Nanobody design against a Vibrio PTS sugar transporter subunit IIA

Target, PTS sugar transporter subunit IIA from Vibrio (possibly one domain of it): MKTDEVIVKDVAGLHARPASLLVKSAKKFDADVFLEYDNKKANAKSIMALMKLGVKGGGKVTIWADGADEDVAVSEIVKSISSNFK

Starting nanobody, numbered sequentially along the chain: QVQLVESGGGVVQTGDSLMLSCTVSGHISSDYIVGWFRQTPRKQREFVAAILVSLGYTIYGNSVKGRFTVSRDNAKNMVYLRMNSLKPEDTAVYFCAVFINEVGDLEDPEDYDYWGQGTQVTVSS

A model of the two together, with the target as the first chain:
Amino acid sequence: MKTDEVIVKDVAGLHARPASLLVKSAKKFDADVFLEYDNKKANAKSIMALMKLGVKGGGKVTIWADGADEDVAVSEIVKSISSNFK
Amino acid sequence: QVQLVESGGGVVQTGDSLMLSCTVSGHISSDYIVGWFRQTPRKQREFVAAILVSLGYTIYGNSVKGRFTVSRDNAKNMVYLRMNSLKPEDTAVYFCAVFINEVGDLEDPEDYDYWGQGTQVTVSS
């Protein structure tokens, strides 16, 4: 299992557009991928779970990945969030 | 079990507004997303907009952002697509669809579970 933390820079938070892009990124990996925010954990491959997580702008999220490609998954997802899905 | 019916399509002029409706009938025991897609004869379905019906969160395709608005009336089980500043490029068959899967891409038509039959929108120059 691999974890890391990242700040959501978008002032609107992890709203539907960033959440949709995050799902696309997370689906590339075989590992289970989760985001944790405010003591809630959401499957990063589930658009509805991410939208309901309610991450606010400037919010700190923890990225969890567990599987064969867990290190790459965490690294790429942290990079995507920190770059605001550029 | 779940049926979607689009209405409100028609022929309009460039610059006009038009509102499409999607009636969702049948039982859905979970939260769901209603998405709007459009298709021309030579292209794949293009994502237009979507709304999470429980919370009203919305997303728009880049080509329609700022011109189209999606909204809902949960008491009537209806979702609306208001299209403003219409252009000839917006001419297409418009479909509504329901997304109830736990995992999937909101902008990928293959991830949607139920589809309407579509309604034609034609924008004349």

All structures and effects on binding described here were computed, and none was measured in an experiment.

Candidate 1. The mutation p.Gly104Val placed a branched, hydrophobic side chain in the binder's CDR3 loop. The starting design had no reliable placement on the target, so no contacts could be assigned to the glycine. The candidate ranked worse and was dropped. Its placement was also uncertain. Glycine permits backbone angles that valine resists, so the loop may have lost a useful shape, although no contacts were available to support this.

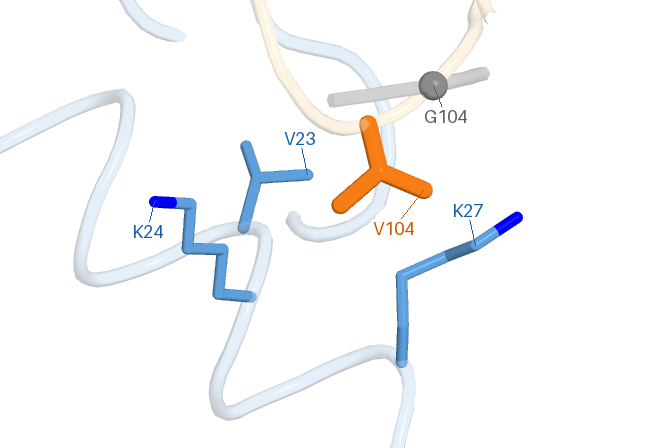
The p.Gly104Val site with target Val23, Lys24 and Lys27; in close-ups the old side chain is gray, the new one orange and the target's residues blue. These views use one predicted model apiece and draw its polar contacts as dashes; the discussion ignores those that don't recur across predictions.

Candidate 2. The same binder glycine, still without known partners, received a long, positively charged side chain through p.Gly104Arg. The predicted effect was negative, and the starting design remained the running best. Again the model found no dependable pose. Since two very different side chains had both lowered the ranking, the position may have needed the small size or flexibility of glycine.

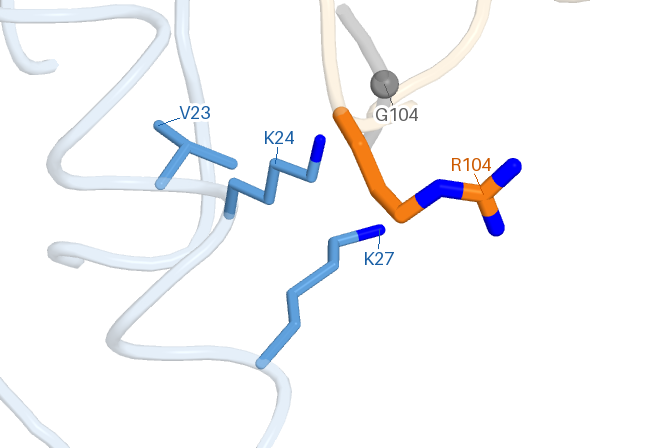
The p.Gly104Arg site with target Val23, Lys24 and Lys27, with the old binder laid onto the new pose.

Candidate 3. In the binder's CDR2, p.Tyr57Ala removed an aromatic ring whose contacts were unknown. This candidate ranked about the same as the start and was not kept. The alanine only grazed target Met51. The ring apparently contributed little at this stage.

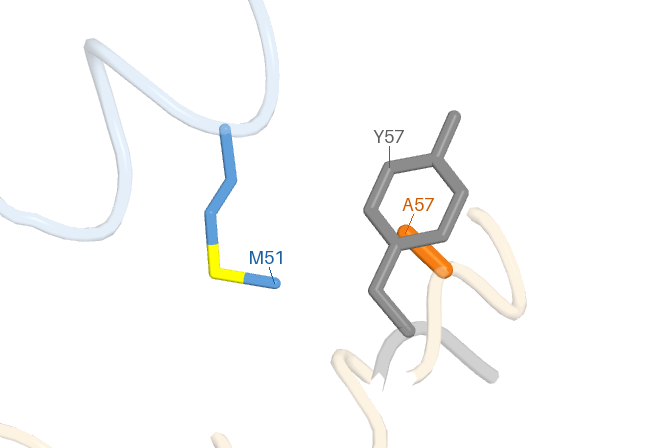
The p.Tyr57Ala site with target Met51.

Candidate 4. Here p.Ile33Tyr enlarged a CDR1 side chain of the binder, and p.Asn101Asp added a negative charge to CDR3. Neither original residue had an established contact. The pair ranked worse and was discarded. The complex stayed poorly defined, so the loss could not be traced to either the bulk or the charge.

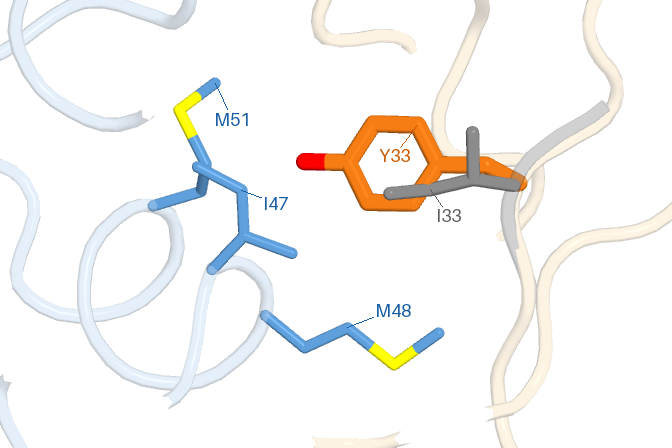
The p.Ile33Tyr site with target Ile47, Met48 and Met51.

Candidate 5. The mutations p.Glu102Asn and p.Asp105Phe replaced two acidic CDR3 residues of the binder, whose partners were likewise unknown, with a neutral amide and an aromatic ring. Their predicted effect was negative, leaving the running best unchanged. No trustworthy pose emerged to show whether the lost charges or the new ring mattered.

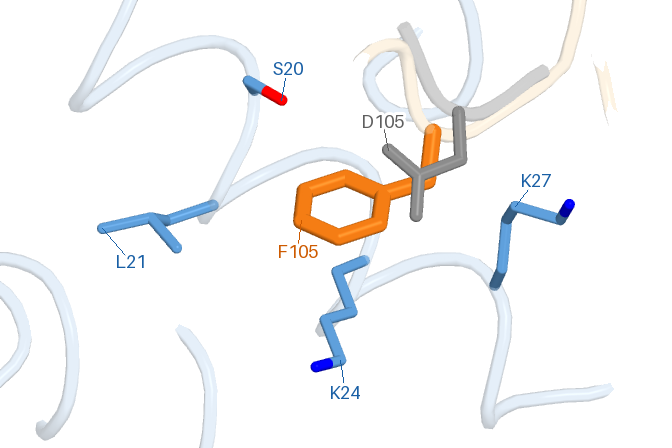
The p.Asp105Phe site with target Ser20, Leu21, Lys24 and Lys27.

Candidate 6. This candidate combined p.Asp31Val in the binder's CDR1 with p.Gly104Pro in CDR3, at two sites with no assignable contacts. It ranked worse than the start and was set aside. The docking remained uncertain. Proline restricts the backbone and lacks an amide hydrogen, so the result fitted a preference for glycine at position 104, but removing the charge at position 31 could also have been responsible.

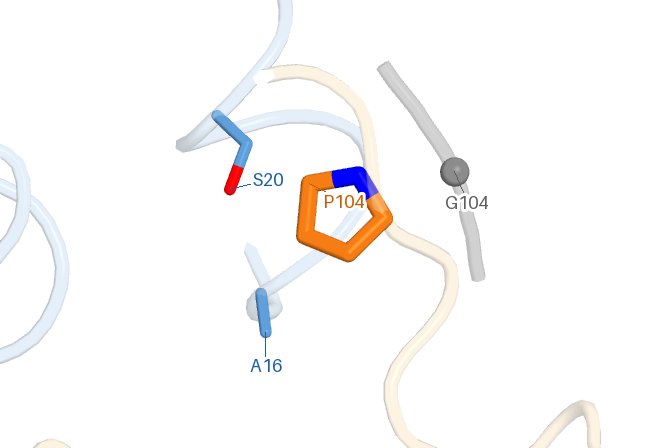
The p.Gly104Pro site with target Ala16 and Ser20, with the old binder laid onto the new pose.

Candidate 7. The binder gained an aromatic ring in CDR2 through p.Leu52Tyr, while p.Glu102Arg reversed a charge in CDR3. What the old residues touched was unknown. The predicted effect was negative, and neither mutation was retained. With the binder still not reliably placed, contacts offered no explanation.

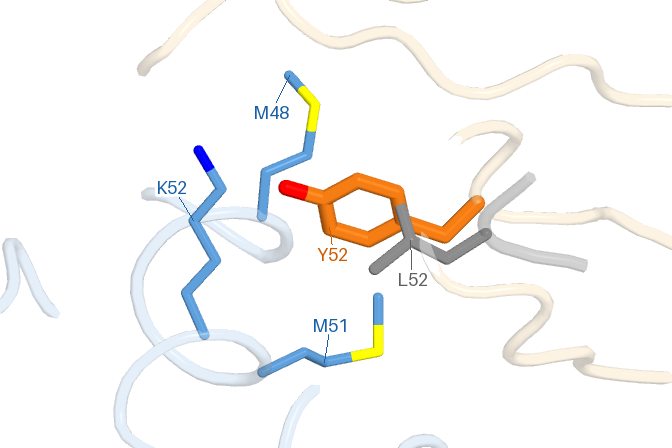
The p.Leu52Tyr site with target Met48, Met51 and Lys52.

Candidate 8. The mutation p.Leu106Ala shortened a hydrophobic CDR3 side chain of the binder that had no defined partner. The candidate ranked better and became the running best. The model now settled on a pose, with the alanine resting against target Ile47. Leucine may have been too bulky to let the loop approach this helical surface, whereas a methyl group could fit and still make a nonpolar contact.

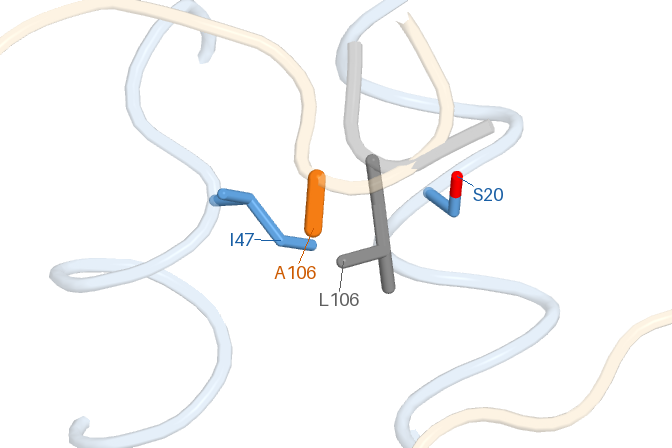
The p.Leu106Ala site with target Ser20 and Ile47.

Candidate 9. On that new background, p.Val103Glu and p.Glu107Tyr changed the binder's CDR3. Val103 had lain against target Lys45. Glu107 had formed salt bridges with target Arg17 and Lys24, and had both touched and hydrogen-bonded to target Ser20. The predicted effect was positive, and both mutations were carried forward. Glu103 kept the contact with target Lys45, and also met target Asn43 and hydrogen-bonded to it. Tyr107 lay against target Ala16, Arg17 and Ser20, with a hydrogen bond to the Arg17 backbone. Elsewhere, binder Asp31 gained packing against target Met48 and binder Asp105 against target Ser20, while binder Ile59 lost target Ile47 and Met51. A broad ring and new hydrogen bonds may have outweighed the lost salt bridges, but neither mutation was tested alone.

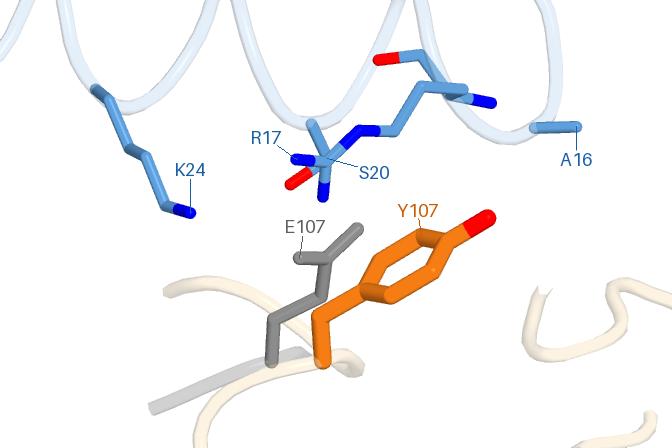
The p.Glu107Tyr site with target Ala16, Arg17, Ser20 and Lys24.

Candidate 10. With p.Asp31Met, a flexible nonpolar chain replaced a binder aspartate that had touched target Met48 and formed a salt bridge with target Lys52. The design ranked worse, so candidate 9 stayed the running best. The methionine merely brushed those target residues, and binder Leu52 also lost target Lys52. New contacts arose between binder Leu55 and target Lys52, binder Ile59 and target Met51, and binder Phe99 and target Met48. These apparently did not make up for the missing charge pair.

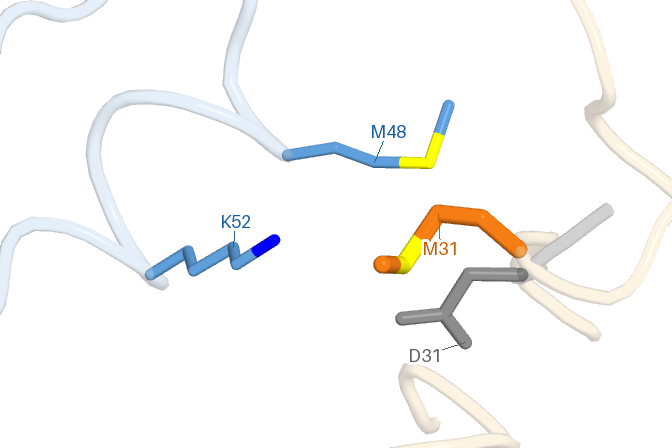
The p.Asp31Met site with target Met48 and Lys52.

Candidate 11. The mutations p.Glu102Gly and p.Asp111Leu removed two acidic side chains from the binder's CDR3. Glu102 had made a backbone hydrogen bond to target Ser46, and Asp111 a salt bridge with target Lys27. The predicted effect was strongly negative, and the pair was rejected. Gly102 hardly reached target Ser46, and Leu111 had no lasting partner. Binder Phe99 and Ala106 lost target Ile47, and binder Tyr107 lost target Ala16, although binder Ile59 regained target Ile47 and Met51. A more flexible backbone, the loss of a charged anchor, or both may have unseated the loop.

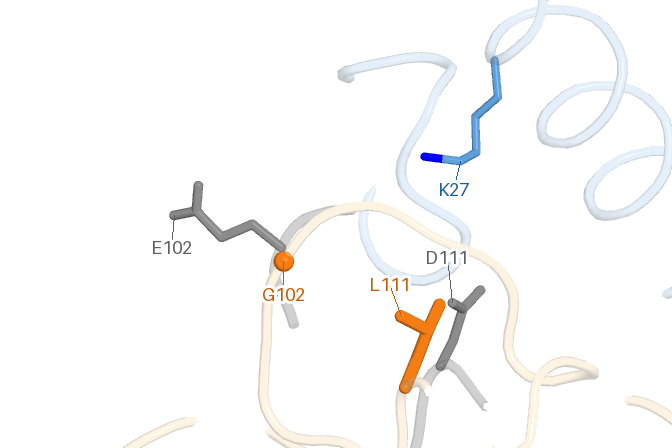
The p.Glu102Gly and p.Asp111Leu candidate with target Lys27.

Candidate 12. Next came p.Leu55Ser in the binder's CDR2 together with p.Asp105Met in CDR3. Leu55 had only skimmed target Lys52, while Asp105 had sat against target Ser20 and hydrogen-bonded to it. This candidate ranked far worse and was not kept. The model could no longer place the binder reliably. Methionine is a poor substitute for a carboxylate as a hydrogen-bond acceptor, which made position 105 the likelier cause, though an effect of the serine could not be excluded.

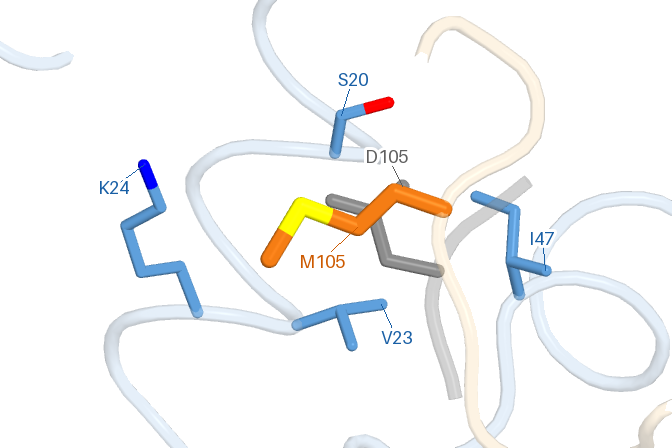
The p.Asp105Met site with target Ser20, Val23, Lys24 and Ile47.

Candidate 13. The mutation p.Asp31Ser put a small, neutral, polar residue in place of the binder aspartate that touched target Met48 and paired with target Lys52. A large negative effect was predicted, and the aspartate stayed. The pose became uncertain once more. Since neither serine nor methionine could stand in, the negative charge seemed to matter more than polarity or bulk alone.

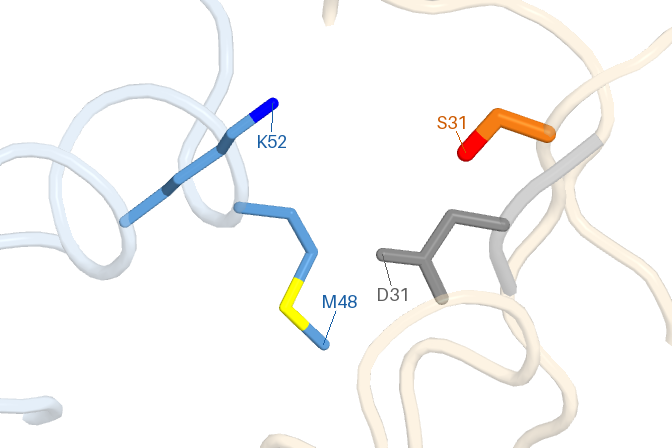
The p.Asp31Ser site with target Met48 and Lys52.

Candidate 14. In the binder's CDR2, p.Ile59Thr made a side chain that lay against target Ala16 smaller and more polar. The candidate ranked better and replaced candidate 9 as the running best. Threonine preserved the contact with target Ala16, while binder Phe99 gained target Met48 and binder Tyr107 gained target Ile47. The benefit therefore seemed indirect: a smaller residue may have allowed the CDR3 rings to settle onto the hydrophobic patch.

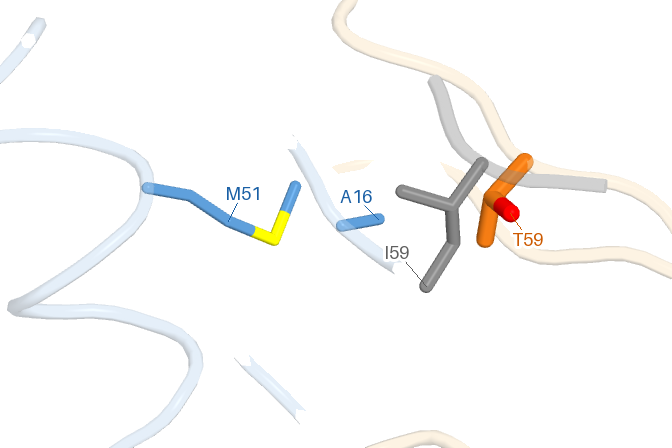
The p.Ile59Thr site with target Ala16 and Met51.

Candidate 15. The mutation p.Asp31Met was applied to this running best, where binder Asp31 still touched target Met48 and formed its salt bridge with target Lys52. The result ranked far worse and was discarded. This time the methionine did lie against both target residues, but binder Leu52 lost target Lys52 and binder Phe99 lost target Met48. As with candidates 10 and 13, the likely cost was the missing salt bridge, which nonpolar contact did not replace.

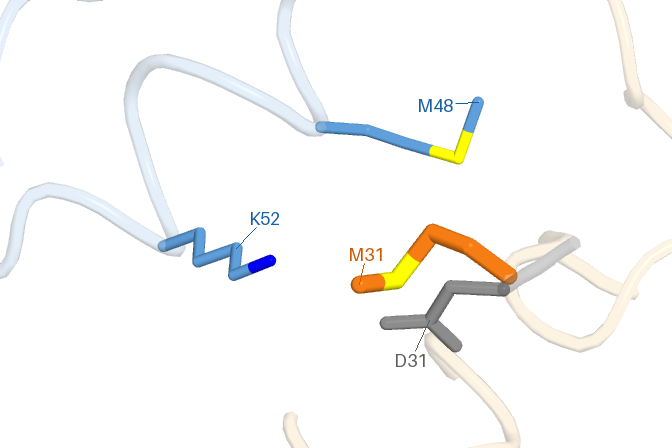
The p.Asp31Met site with target Met48 and Lys52.

Candidate 16. Through p.Tyr57Gln, a flexible amide replaced the binder ring that rested on target Met51. The predicted effect was about neutral, and tyrosine was retained. Glutamine kept the contact with target Met51 and added a hydrogen bond to the backbone of target Ala16. Together with the earlier alanine result, this suggested a tolerant position, and it showed that an extra hydrogen bond need not raise the ranking.

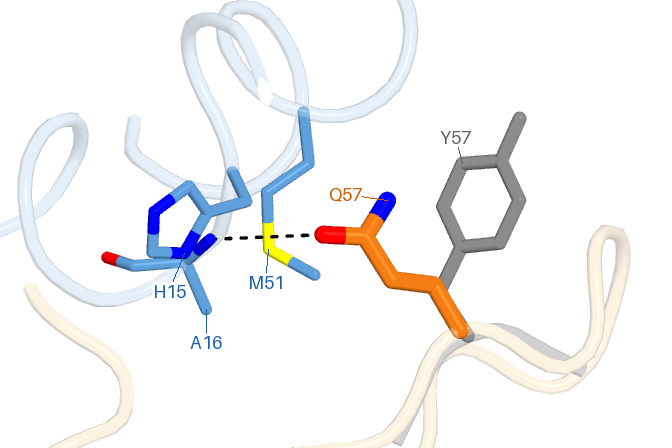
The p.Tyr57Gln site with target His15, Ala16 and Met51.

Candidate 17. Here p.Thr59Ile restored the binder's original CDR2 residue, and p.Asn101Gly removed a CDR3 side chain. Thr59 had touched target Ala16, and Asn101 had been only marginally in contact with target Met48. The combination ranked worse, so candidate 14 remained the running best. Each new residue kept much the same contact as its predecessor, but binder Tyr107 lost target Ile47. This undid a gain seen with threonine and so pointed to position 59, although the glycine may have contributed.

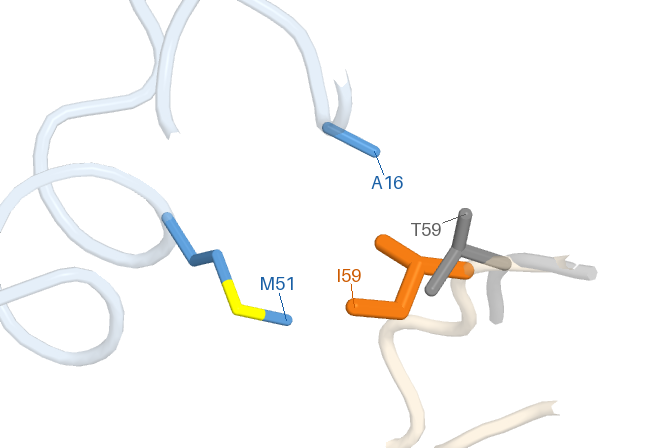
The p.Thr59Ile site with target Ala16 and Met51.

Candidate 18. Two conservative mutations were made in the binder, p.Leu52Ile in CDR2 and p.Asp108Glu in CDR3. Leu52 had lain against target Met48 and Lys52, whereas Asp108 had no persistent partner. The predicted effect was negative, and both were dropped. Ile52 kept target Met48 but exchanged target Lys52 for Met51, and binder Phe99 lost target Met48. The longer Glu108 reached target Lys24 and formed a salt bridge. Isoleucine's different branching may have disturbed the packing by more than the new charge pair repaid, but the two effects were not separated.

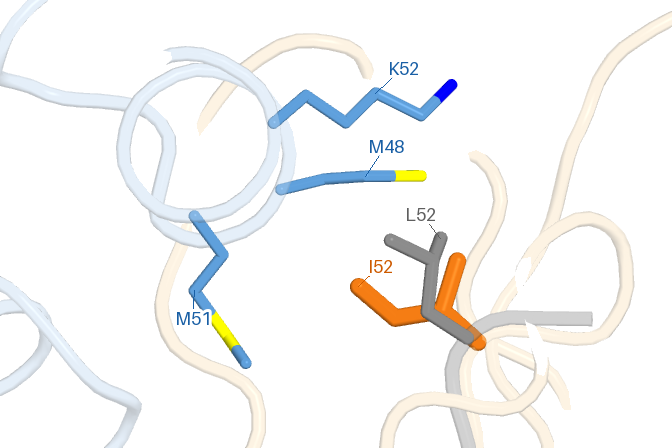
The p.Leu52Ile site with target Met48, Met51 and Lys52.

The overall best was candidate 14, carrying p.Ile59Thr, p.Val103Glu, p.Leu106Ala and p.Glu107Tyr. It ranked far better than the start, and its predicted interface was moderately confident.

Final sequence: QVQLVESGGGVVQTGDSLMLSCTVSGHISSDYIVGWFRQTPRKQREFVAAILVSLGYTTYGNSVKGRFTVSRDNAKNMVYLRMNSLKPEDTAVYFCAVFINEEGDAYDPEDYDYWGQGTQVTVSS

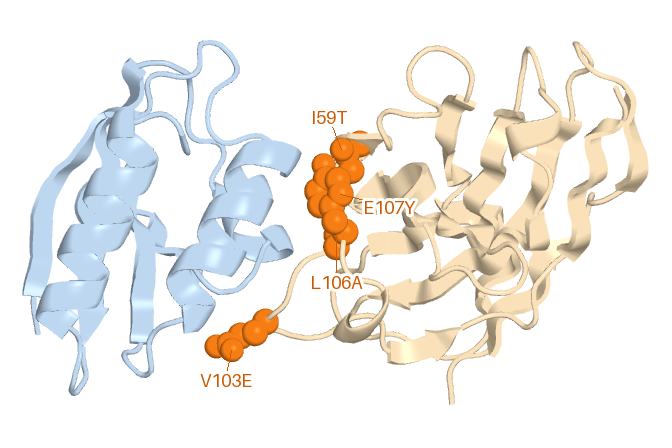
The whole final complex, with the target pale blue, the binder pale orange and the side chains that differ from the start as orange spheres.

The predictions favored a binder that covered the target's hydrophobic Ile47, Met48 and Met51 with closely fitting side chains. Binder Ile33, Leu52 and Phe99 gathered on target Met48, while binder Phe99, Ala106 and Tyr107 covered target Ile47. The ring of Tyr107 also spanned target Ala16, Arg17 and Ser20. Smaller residues were preferred at binder positions 59 and 106, and position 57, beside target Met51, was permissive.

Around that patch, the predictions favored acidic binder residues. The clearest case was Asp31 opposite target Lys52. Binder Asp111 paired with target Lys27, and binder Asp105 and Glu103 hydrogen-bonded to target Ser20 and Asn43, though none of these was tested alone. Backbone hydrogen bonds joined binder Glu102 to target Ser46, and binder Gly104 to target Lys45 and Ile47, which may explain the preference for glycine there. The changes to avoid, on these predictions, were neutralizing binder Asp31, adding a side chain at position 104, restoring bulk at 59 or 106, and pursuing an extra salt bridge at the expense of the central packing.